A nanobody against a Brevibacillus DUF1934 protein

A tyrosine on one of the target's strands marks this site, with leucines and methionines for company and charged side chains further out. The target is a DUF1934 domain-containing protein from Brevibacillus, possibly just one domain of it, and the binder is a nanobody. Every structure and binding effect here is a prediction, and nothing has been measured.

Target sequence: MQNVTIQLVITHTADRQTERTELRYPGRAANRENGWYFSYTEQVEGIGEVGTILKIALSEVTLLRQGKLQMKQVFAKGKSSECHYVSPHGRFRMETYTRMLRIEREEERPAAIRTQYQLWLDGQYLGEYELDVRIDWE

Starting nanobody: QVQLVESGGGLVQAGGSLRLSCAASGSTRVIVIMGWYRQAPGKERELVAAILTVNDRTYYADSVKGRFTISRDNAKNTVYLQMNSLKPEDTAVYYCAAGGNLYYFDYWGQGTQVTVSS

Backbone model:
């Protein structure tokens, strides 16, 4: 396994207003038969440490959180995915529809992801989202 | 940008009640969740209650269920925390928080002190 730095930017747009969340974590990378796996620990205010796996396959990206926050988002162009988002304070059904997914590779290793998606919570539309991930190989 | 301003904290006897208010201003259309956190001295900040702006679904910490009620006034972009049957262990700084995603609260108020005497 190899050390990396993982930078994430989440952009949310609703009613022409925009919010941006920027995150940066040290992580570890592993190549497996089905793609590259990146593991890191998130610090979530008020909840604490959350173990996270980002899987990058050929045309699909999976974001998995485990522990005090539990969720699984699958991004694949033109596809919907559904999960139960579970937190210490509640559970709800989350749906993700992927409008666009681009995976950039350098020297056969993932370097960046951009995905644009729509999100629903318990059937209520939350708006347009973009996830940008940059992987800094050390 | 979103600004959050809390009010309503103070000193109260055990068994008493307080109502906290949090007014949001700025880019409030991106907010999908609002909540109240608290932090007692020497402890980590913890989520007390949360409310979804799209359907008013609410969430409570086990320690406050049945005693605290979160609500909001959509027209005024204001969220409330009604705190009943207060206990000394509820003593903390209470923070209003808001976020545009379900995982991170990017906007925080300054905090308001609640002190419950025995």
């Amino acid at each position: 396994m190899q050390n990396v730095t993982i930078q994430l930017v989440i952009t949310h747009t609703a009613d022409r207003q925009t919010e941006r969340t920027e995150l940066r974590y040290p992580g570890r990378a592993a190549n497996r038969e089905n793609g590259w796996y990146f593991s890191y620990t998130e610090q979530v205010e008020g909840i604490g440490e959350v173990g996270t796996i980002l899987k990058i396959a050929l045309s699909e990206v999976t974001l998995l959180r485990q522990g005090k926050l539990q969720m699984k988002q699958v991004f694949a162009k033109g596809k919907s995915s559904e999960c139960h988002y579970v937190s210490p304070h509640g559970r709800f059904r989350m749906e993700t529809y992927t409008r666009m997914l681009r995976i950039e590779r350098e020297e056969e290793r993932p370097a960046a992801i951009r995905t644009q998606y729509q999100l629903w919570l318990d059937g209520q539309y939350l708006g347009e989202y973009e996830l940008d991930v940059r992987i800094d190989w050390e | 940008q979103v600004q959050l301003v809390e009010s309503g904290g103070g000193l109260v006897q055990a068994g008493g009640s307080l109502r906290l208010s949090c007014a949001a201003s700025g880019s409030t259309r991106v907010i999908v969740i609002m909540g109240w956190y608290r932090q007692a001295p020497g402890k980590e900040r913890e989520l007390v209650a949360a409310i979804l702006t799209v359907n008013d679904r609410t969430y409570y910490a086990d320690s406050v269920k049945g005693r605290f009620t979160i609500s909001r006034d959509n027209a005024k972009n204001t969220v409330y925390l009604q705190m009943n049957s207060l206990k000394p262990e509820d003593t903390a700084v209470y923070y209003c928080a808001a976020g545009g995603n379900l995982y991170y609260f990017d906007y925080w108020g300054q905090g308001t002190q609640v002190t419950v005497s025995s």

Numbering runs sequentially along each chain, without an antibody scheme. Substitutions are always in the binder, and each design is compared with the parent sequence, the best one so far.

Binding to the target under S27L/Y104L is predicted to be impaired. Ser27 in CDR1 rests against target Gln17, whereas Leu27 finds no lasting partner. Tyr104 in CDR3 lies on target Thr21 and Leu23 and hydrogen bonds to Glu42. In a changed pose, Leu104 instead meets target Leu119 and Leu126, its backbone bonding to Tyr85. Either substitution could be responsible, and neither is kept.

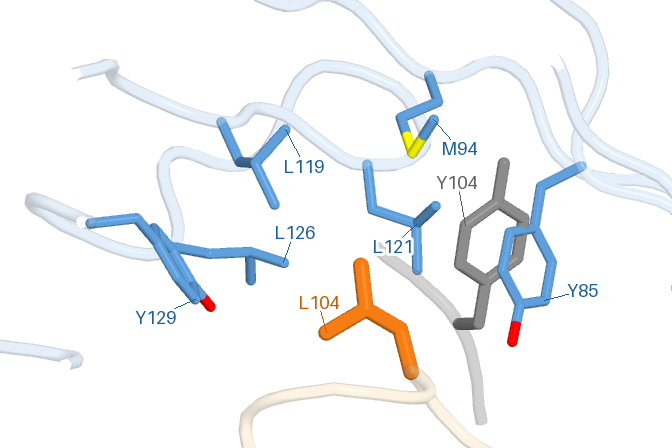
Y104L near target Tyr85, Leu119 and Leu126, with the old binder laid onto the new pose, the old side chain gray, the new one orange and target residues blue. Throughout, dashed lines are the polar contacts of just the one model drawn; a bond that most other predictions lack is treated as absent in the text.

For the binder in complex with the target, D106N is a predicted affinity-enhancing change. Asp106 in CDR3 hydrogen bonds to target Thr21 but sits close to the like charge of Glu19. Asn106 bonds to both, although framework Arg45 loses its packing against target Glu45. A neutral amide of similar size probably turns a repulsion into a favorable contact. This becomes the parent sequence.

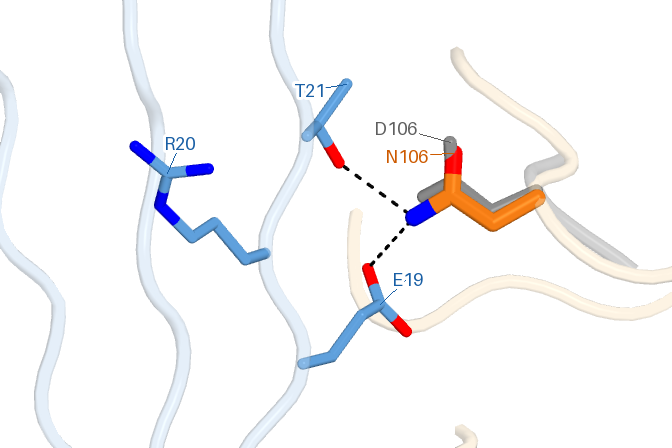
D106N beside target Glu19, Arg20 and Thr21.

Looked at A50I/N55Q today. Predicted call: little effect on binding. In CDR2, Ala50 touches target His89 and Ile50 does not, and binder Ile33 and Phe105 also lose that histidine. Asn55 only grazes target Asp122, while the longer Gln55 reaches Gln124 and bonds to the Leu121 backbone. Gains and losses may cancel, and the parent stays.

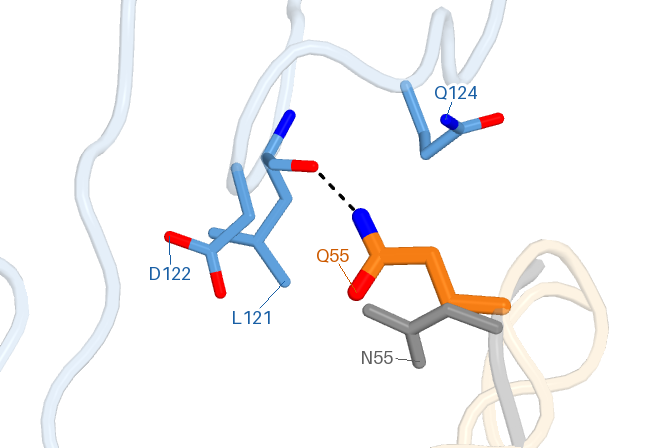
N55Q with target Leu121, Asp122 and Gln124.

Binding under L102A/Y104D is expected to be roughly preserved. Leu102 in CDR3 nestles against target Tyr85 and Leu121, with a backbone bond to Tyr85, and alanine gives all this up. Asp104 trades the tyrosine's contacts with target Leu23 and Glu42 for Val44 and a salt bridge to Arg65. The new charge pair may offset the lost packing, but the design is not adopted.

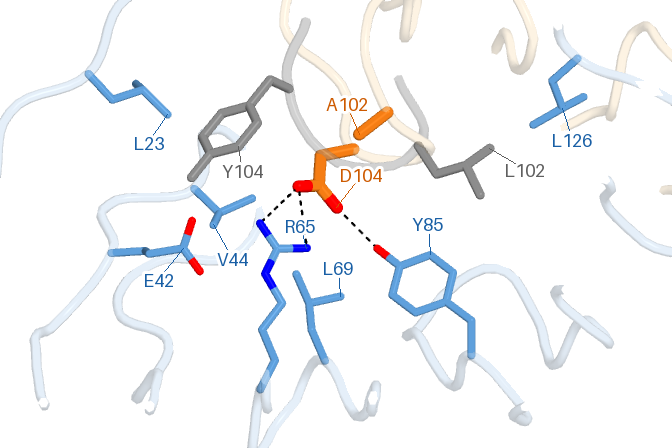
L102A/Y104D among target Leu23, Glu42, Val44, Arg65 and Tyr85.

The G100D/Y104K variant is a strongly affinity-reducing change in the model. In the parent, the backbone of CDR3 Gly100 bonds to target His12, Glu19 and Tyr129, and Tyr104 meets Leu23 and Glu42. The variant cannot be placed reliably, so its contacts are unknown. Aspartate could bring crowding and like charge next to Glu19, but this pair does not separate the causes. Both are dropped.

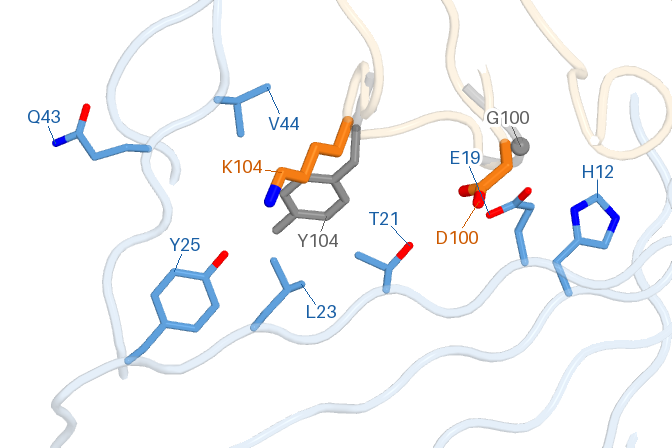
G100D/Y104K with target His12, Glu19, Thr21 and Leu23.

Looked at R29S/Y103I today. Predicted call: enhances binding. In CDR1, Ser29 gives up the arginine's salt bridge to target Asp15, keeps the backbone bond to Gln17 and adds a side-chain bond to it. In CDR3, Ile103 loses the tyrosine's hydrogen bond to target Arg65 but still lies against Arg65, Leu69, Met71 and Tyr85, and adds Val44. Binder Asn101 also gains a bond to target Thr21. The smaller side chains may let the loops settle better. Both enter the parent sequence.

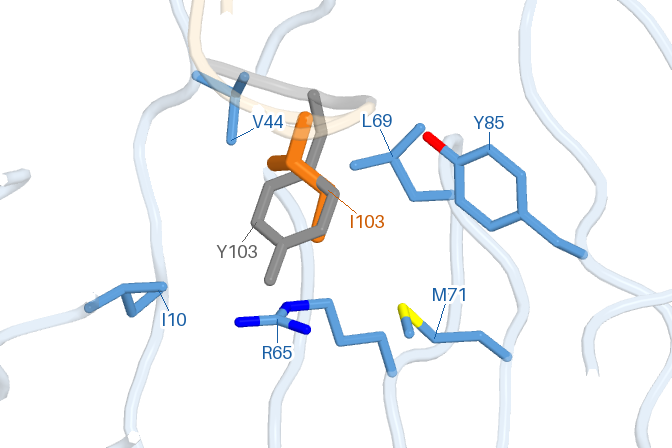
Y103I among target Val44, Arg65, Leu69, Met71 and Tyr85.

Binding under L52I is predicted to be preserved. Leucine and isoleucine at this CDR2 position both lean on target Phe92, which seems indifferent to where the side chain branches. Leu52 stays.

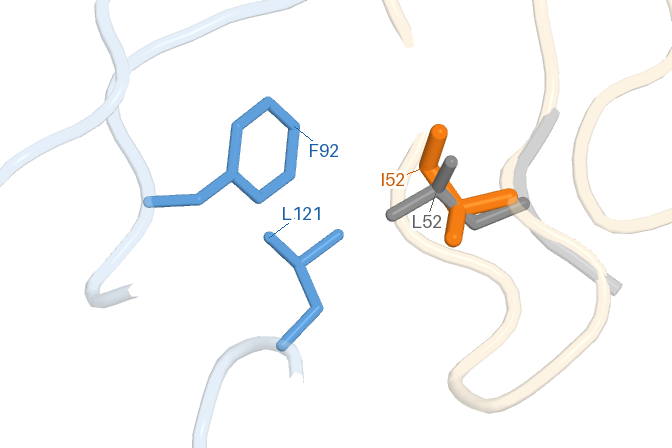
L52I beside target Phe92 and Leu121.

For the complex, Y59G/Y104K is a computed affinity-enhancing change. Tyr59, at the end of CDR2, covers target Pro88 and His89, which glycine merely brushes. Lys104 keeps only target Thr21, losing the tyrosine's contacts with Ile10 and Leu23 and its bonds to Glu42 and Arg65. Framework Tyr37 gains contact with target Glu45, but the mostly thinner contacts do not explain the result. Both are carried forward. Since Lys104 is tolerated here, G100D looks the likelier cause of the earlier large loss.

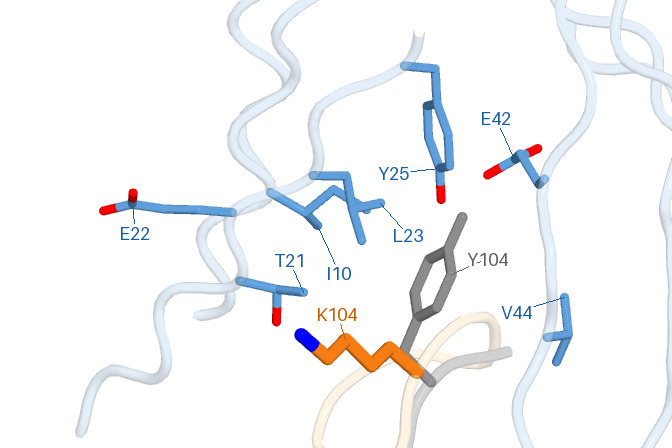
Y104K with target Ile10, Thr21, Leu23 and Glu42.

Looked at K104Y today. Predicted call: leaves binding about the same. The restored tyrosine reaches beyond target Thr21 to Leu23 and Val44 and bonds to Tyr25 and Glu42, with no clear benefit. This points to Y59G as the source of the preceding gain. Lys104 remains.

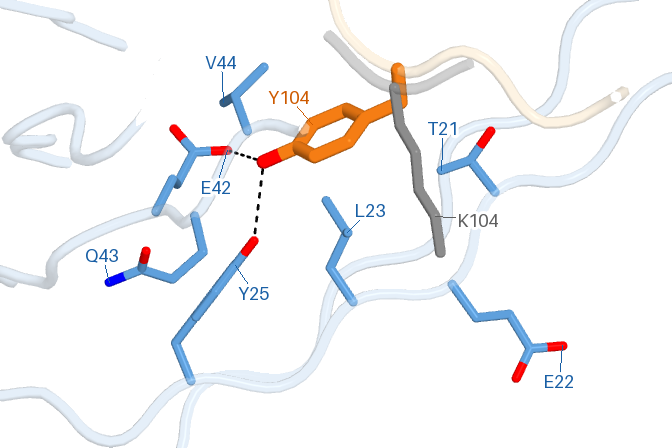
K104Y with target Thr21, Leu23, Tyr25, Glu42 and Val44.

Binding under I33L/N55L is modelled as essentially unchanged. Leu33 in CDR1 touches target His89 as isoleucine does. Leu55 lies against target Phe92, Leu121 and Gln124, where asparagine makes only glancing contact, while binder Arg57 loses its bond to the target Arg91 backbone. One may offset the other, and the parent stands.

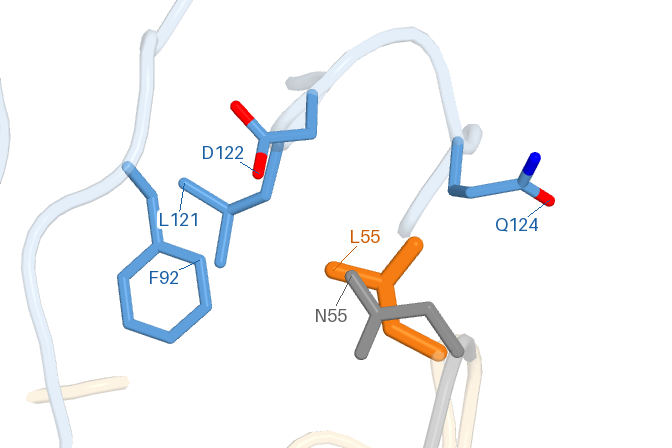
N55L against target Phe92, Leu121, Asp122 and Gln124.

N55L alone is a predicted affinity-neutral change. Leucine again makes fuller contact than asparagine, with target Phe92, Leu121, Asp122 and Gln124, and this time the Arg57 bond survives. Extra packing on this partly polar patch apparently earns little, so Asn55 stays.

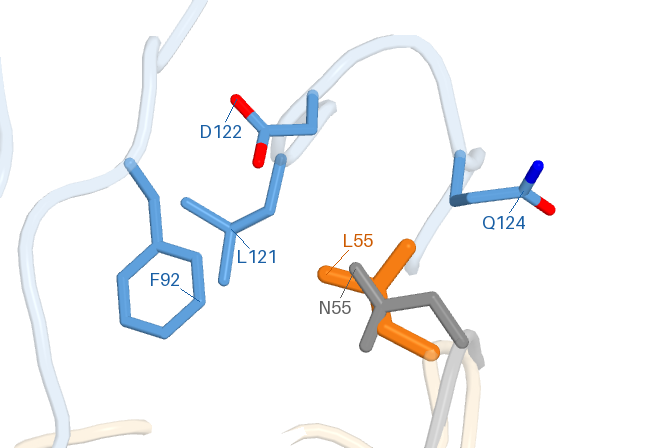
N55L with target Phe92, Leu121, Asp122 and Gln124.

Looked at N55L/R57S today. Predicted call: reduces binding. Leu55 makes the same contacts as before. Arg57 in CDR2 forms a salt bridge with target Asp122 and bonds to the Arg91 backbone, whereas serine retains only the contact with Phe92. Because N55L alone is neutral, the loss points to R57S, probably because serine lacks both the reach and the charge. The design is set aside.

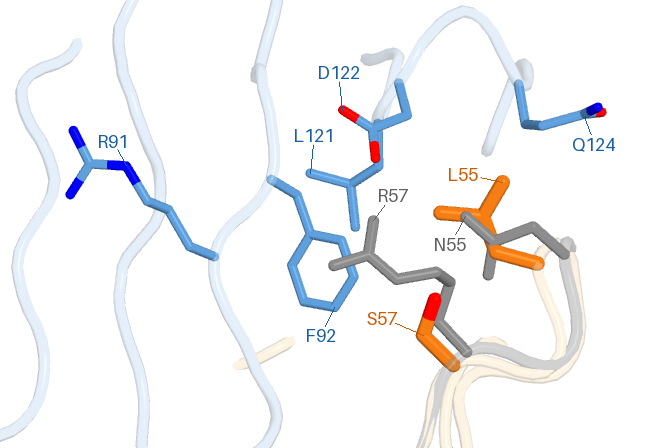
N55L/R57S near target Arg91, Phe92 and Asp122.

Binding under S29D/V54E is expected to be impaired. Asp29 keeps the backbone bond to target Gln17 but loses the serine's other bonds to Asp15 and Gln17, and puts a negative charge beside Asp15. In CDR2, Glu54 retains target Gln124 but loses the valine's hydrophobic contact with Leu126. Repulsion and lost packing are both plausible causes, and neither substitution is kept.

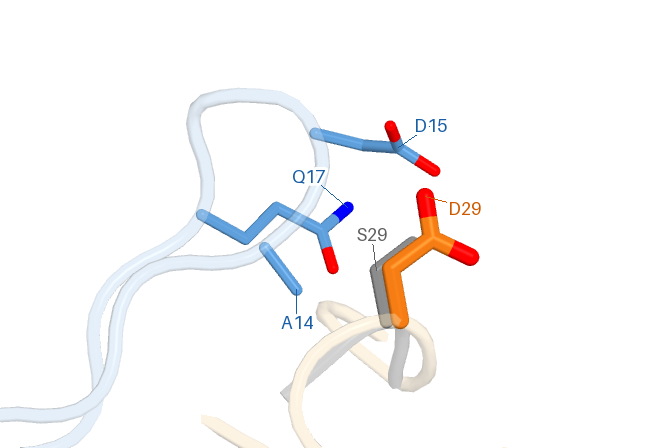
S29D beside target Ala14, Asp15 and Gln17.

For the bound nanobody, G100L/I103V is predicted to reduce affinity sharply. Leu100 keeps the backbone bonds to target His12 and Tyr129 but only presses against Glu19, no longer bonding to it. Binder Asn106 also loses its bond to Glu19, and Asn101 its bond to Thr21. Val103 holds the isoleucine's contact with target Arg65 and adds Leu69. A side chain at 100 probably disrupts the polar network, consistent with the G100D design, though neither substitution is tested alone. The parent is retained.

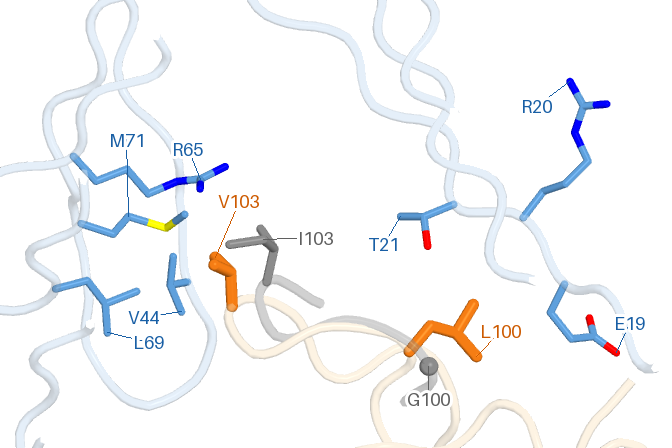
G100L/I103V with target Glu19, Thr21, Arg65 and Leu69.

Looked at T28S/V30L today. Predicted call: weakens binding. In CDR1, Ser28 loses the threonine's backbone bond to target Gln17, and Ser29 loses its own, although Ser27 gains a bond there. Leu30 matches the valine's contacts with target His12, Gln17, Thr18 and Glu19. The original beta-branched residues may hold the loop better against this strand, and both stay.

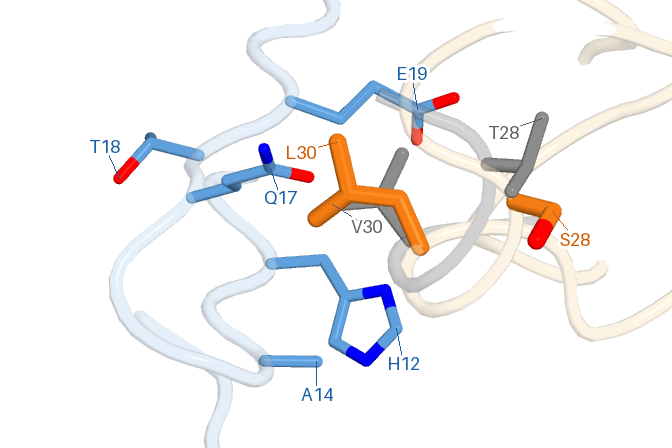
T28S/V30L along target His12, Gln17, Thr18 and Glu19.

Binding under I103Y is predicted to be preserved. Tyrosine keeps target Arg65 and adds Ile10 and Leu23, while the backbone bond of binder Leu102 moves from target Tyr85 to Arg65. Either side chain seems to fit. This hints that R29S drove the earlier joint gain, though the surrounding sequence has since changed. Ile103 remains.

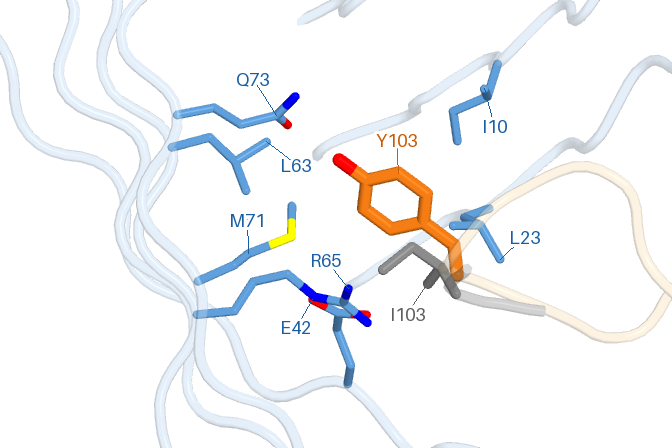
I103Y among target Ile10, Leu23, Arg65 and Met71.

The I33L/K104Y variant is affinity-neutral in the model. Leu33 keeps the isoleucine's contact with target His89, and Tyr104 again adds Leu23, Val44, Tyr25 and Glu42 to the lysine's Thr21. As before, the broader contact brings no clear advantage, and the parent is unchanged.

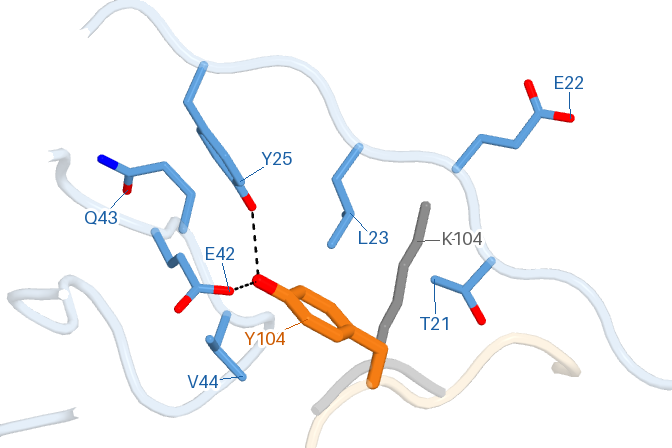
K104Y near target Thr21, Leu23, Tyr25 and Glu42.

The best design overall carries R29S/Y59G/Y103I/Y104K/D106N. It is predicted to bind far better than the starting nanobody, with a confidently modelled interface.

Final nanobody: QVQLVESGGGLVQAGGSLRLSCAASGSTSVIVIMGWYRQAPGKERELVAAILTVNDRTGYADSVKGRFTISRDNAKNTVYLQMNSLKPEDTAVYYCAAGGNLIKFNYWGQGTQVTVSS

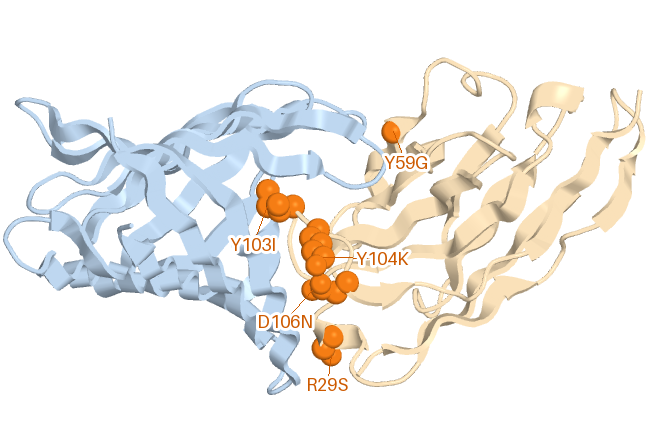
The final complex, with the target pale blue, the binder pale orange and side chains that differ from the start as orange spheres.

The predictions favor a close polar fit along the target strands bearing His12, Gln17, Glu19 and Thr21. On the binder, that means glycine at 100, Asn101 bonding to target Thr21 and a neutral amide at 106. CDR1 does best with Thr28, Val30 and a small, neutral hydrogen-bonding residue at 29. In CDR2, the long, positive Arg57 is favored opposite target Asp122, as is glycine over tyrosine at 59, for reasons the contacts leave open.

Binder Leu52, Val54 and Leu102 supply hydrophobic contact with target Phe92, Leu126 and Tyr85 respectively, though the need for each is not established. Positions 33, 52, 55, 103 and 104 accept alternatives, and extra contacts there bring no clear predicted gain. The predictions argue against a short, uncharged residue at 57 and acidic groups beside target Glu19. On the evidence of paired substitutions, they also disfavor a side chain at 100, disturbing the CDR1 backbone bonds to target Gln17, and negative charge near target Asp15 or Leu126.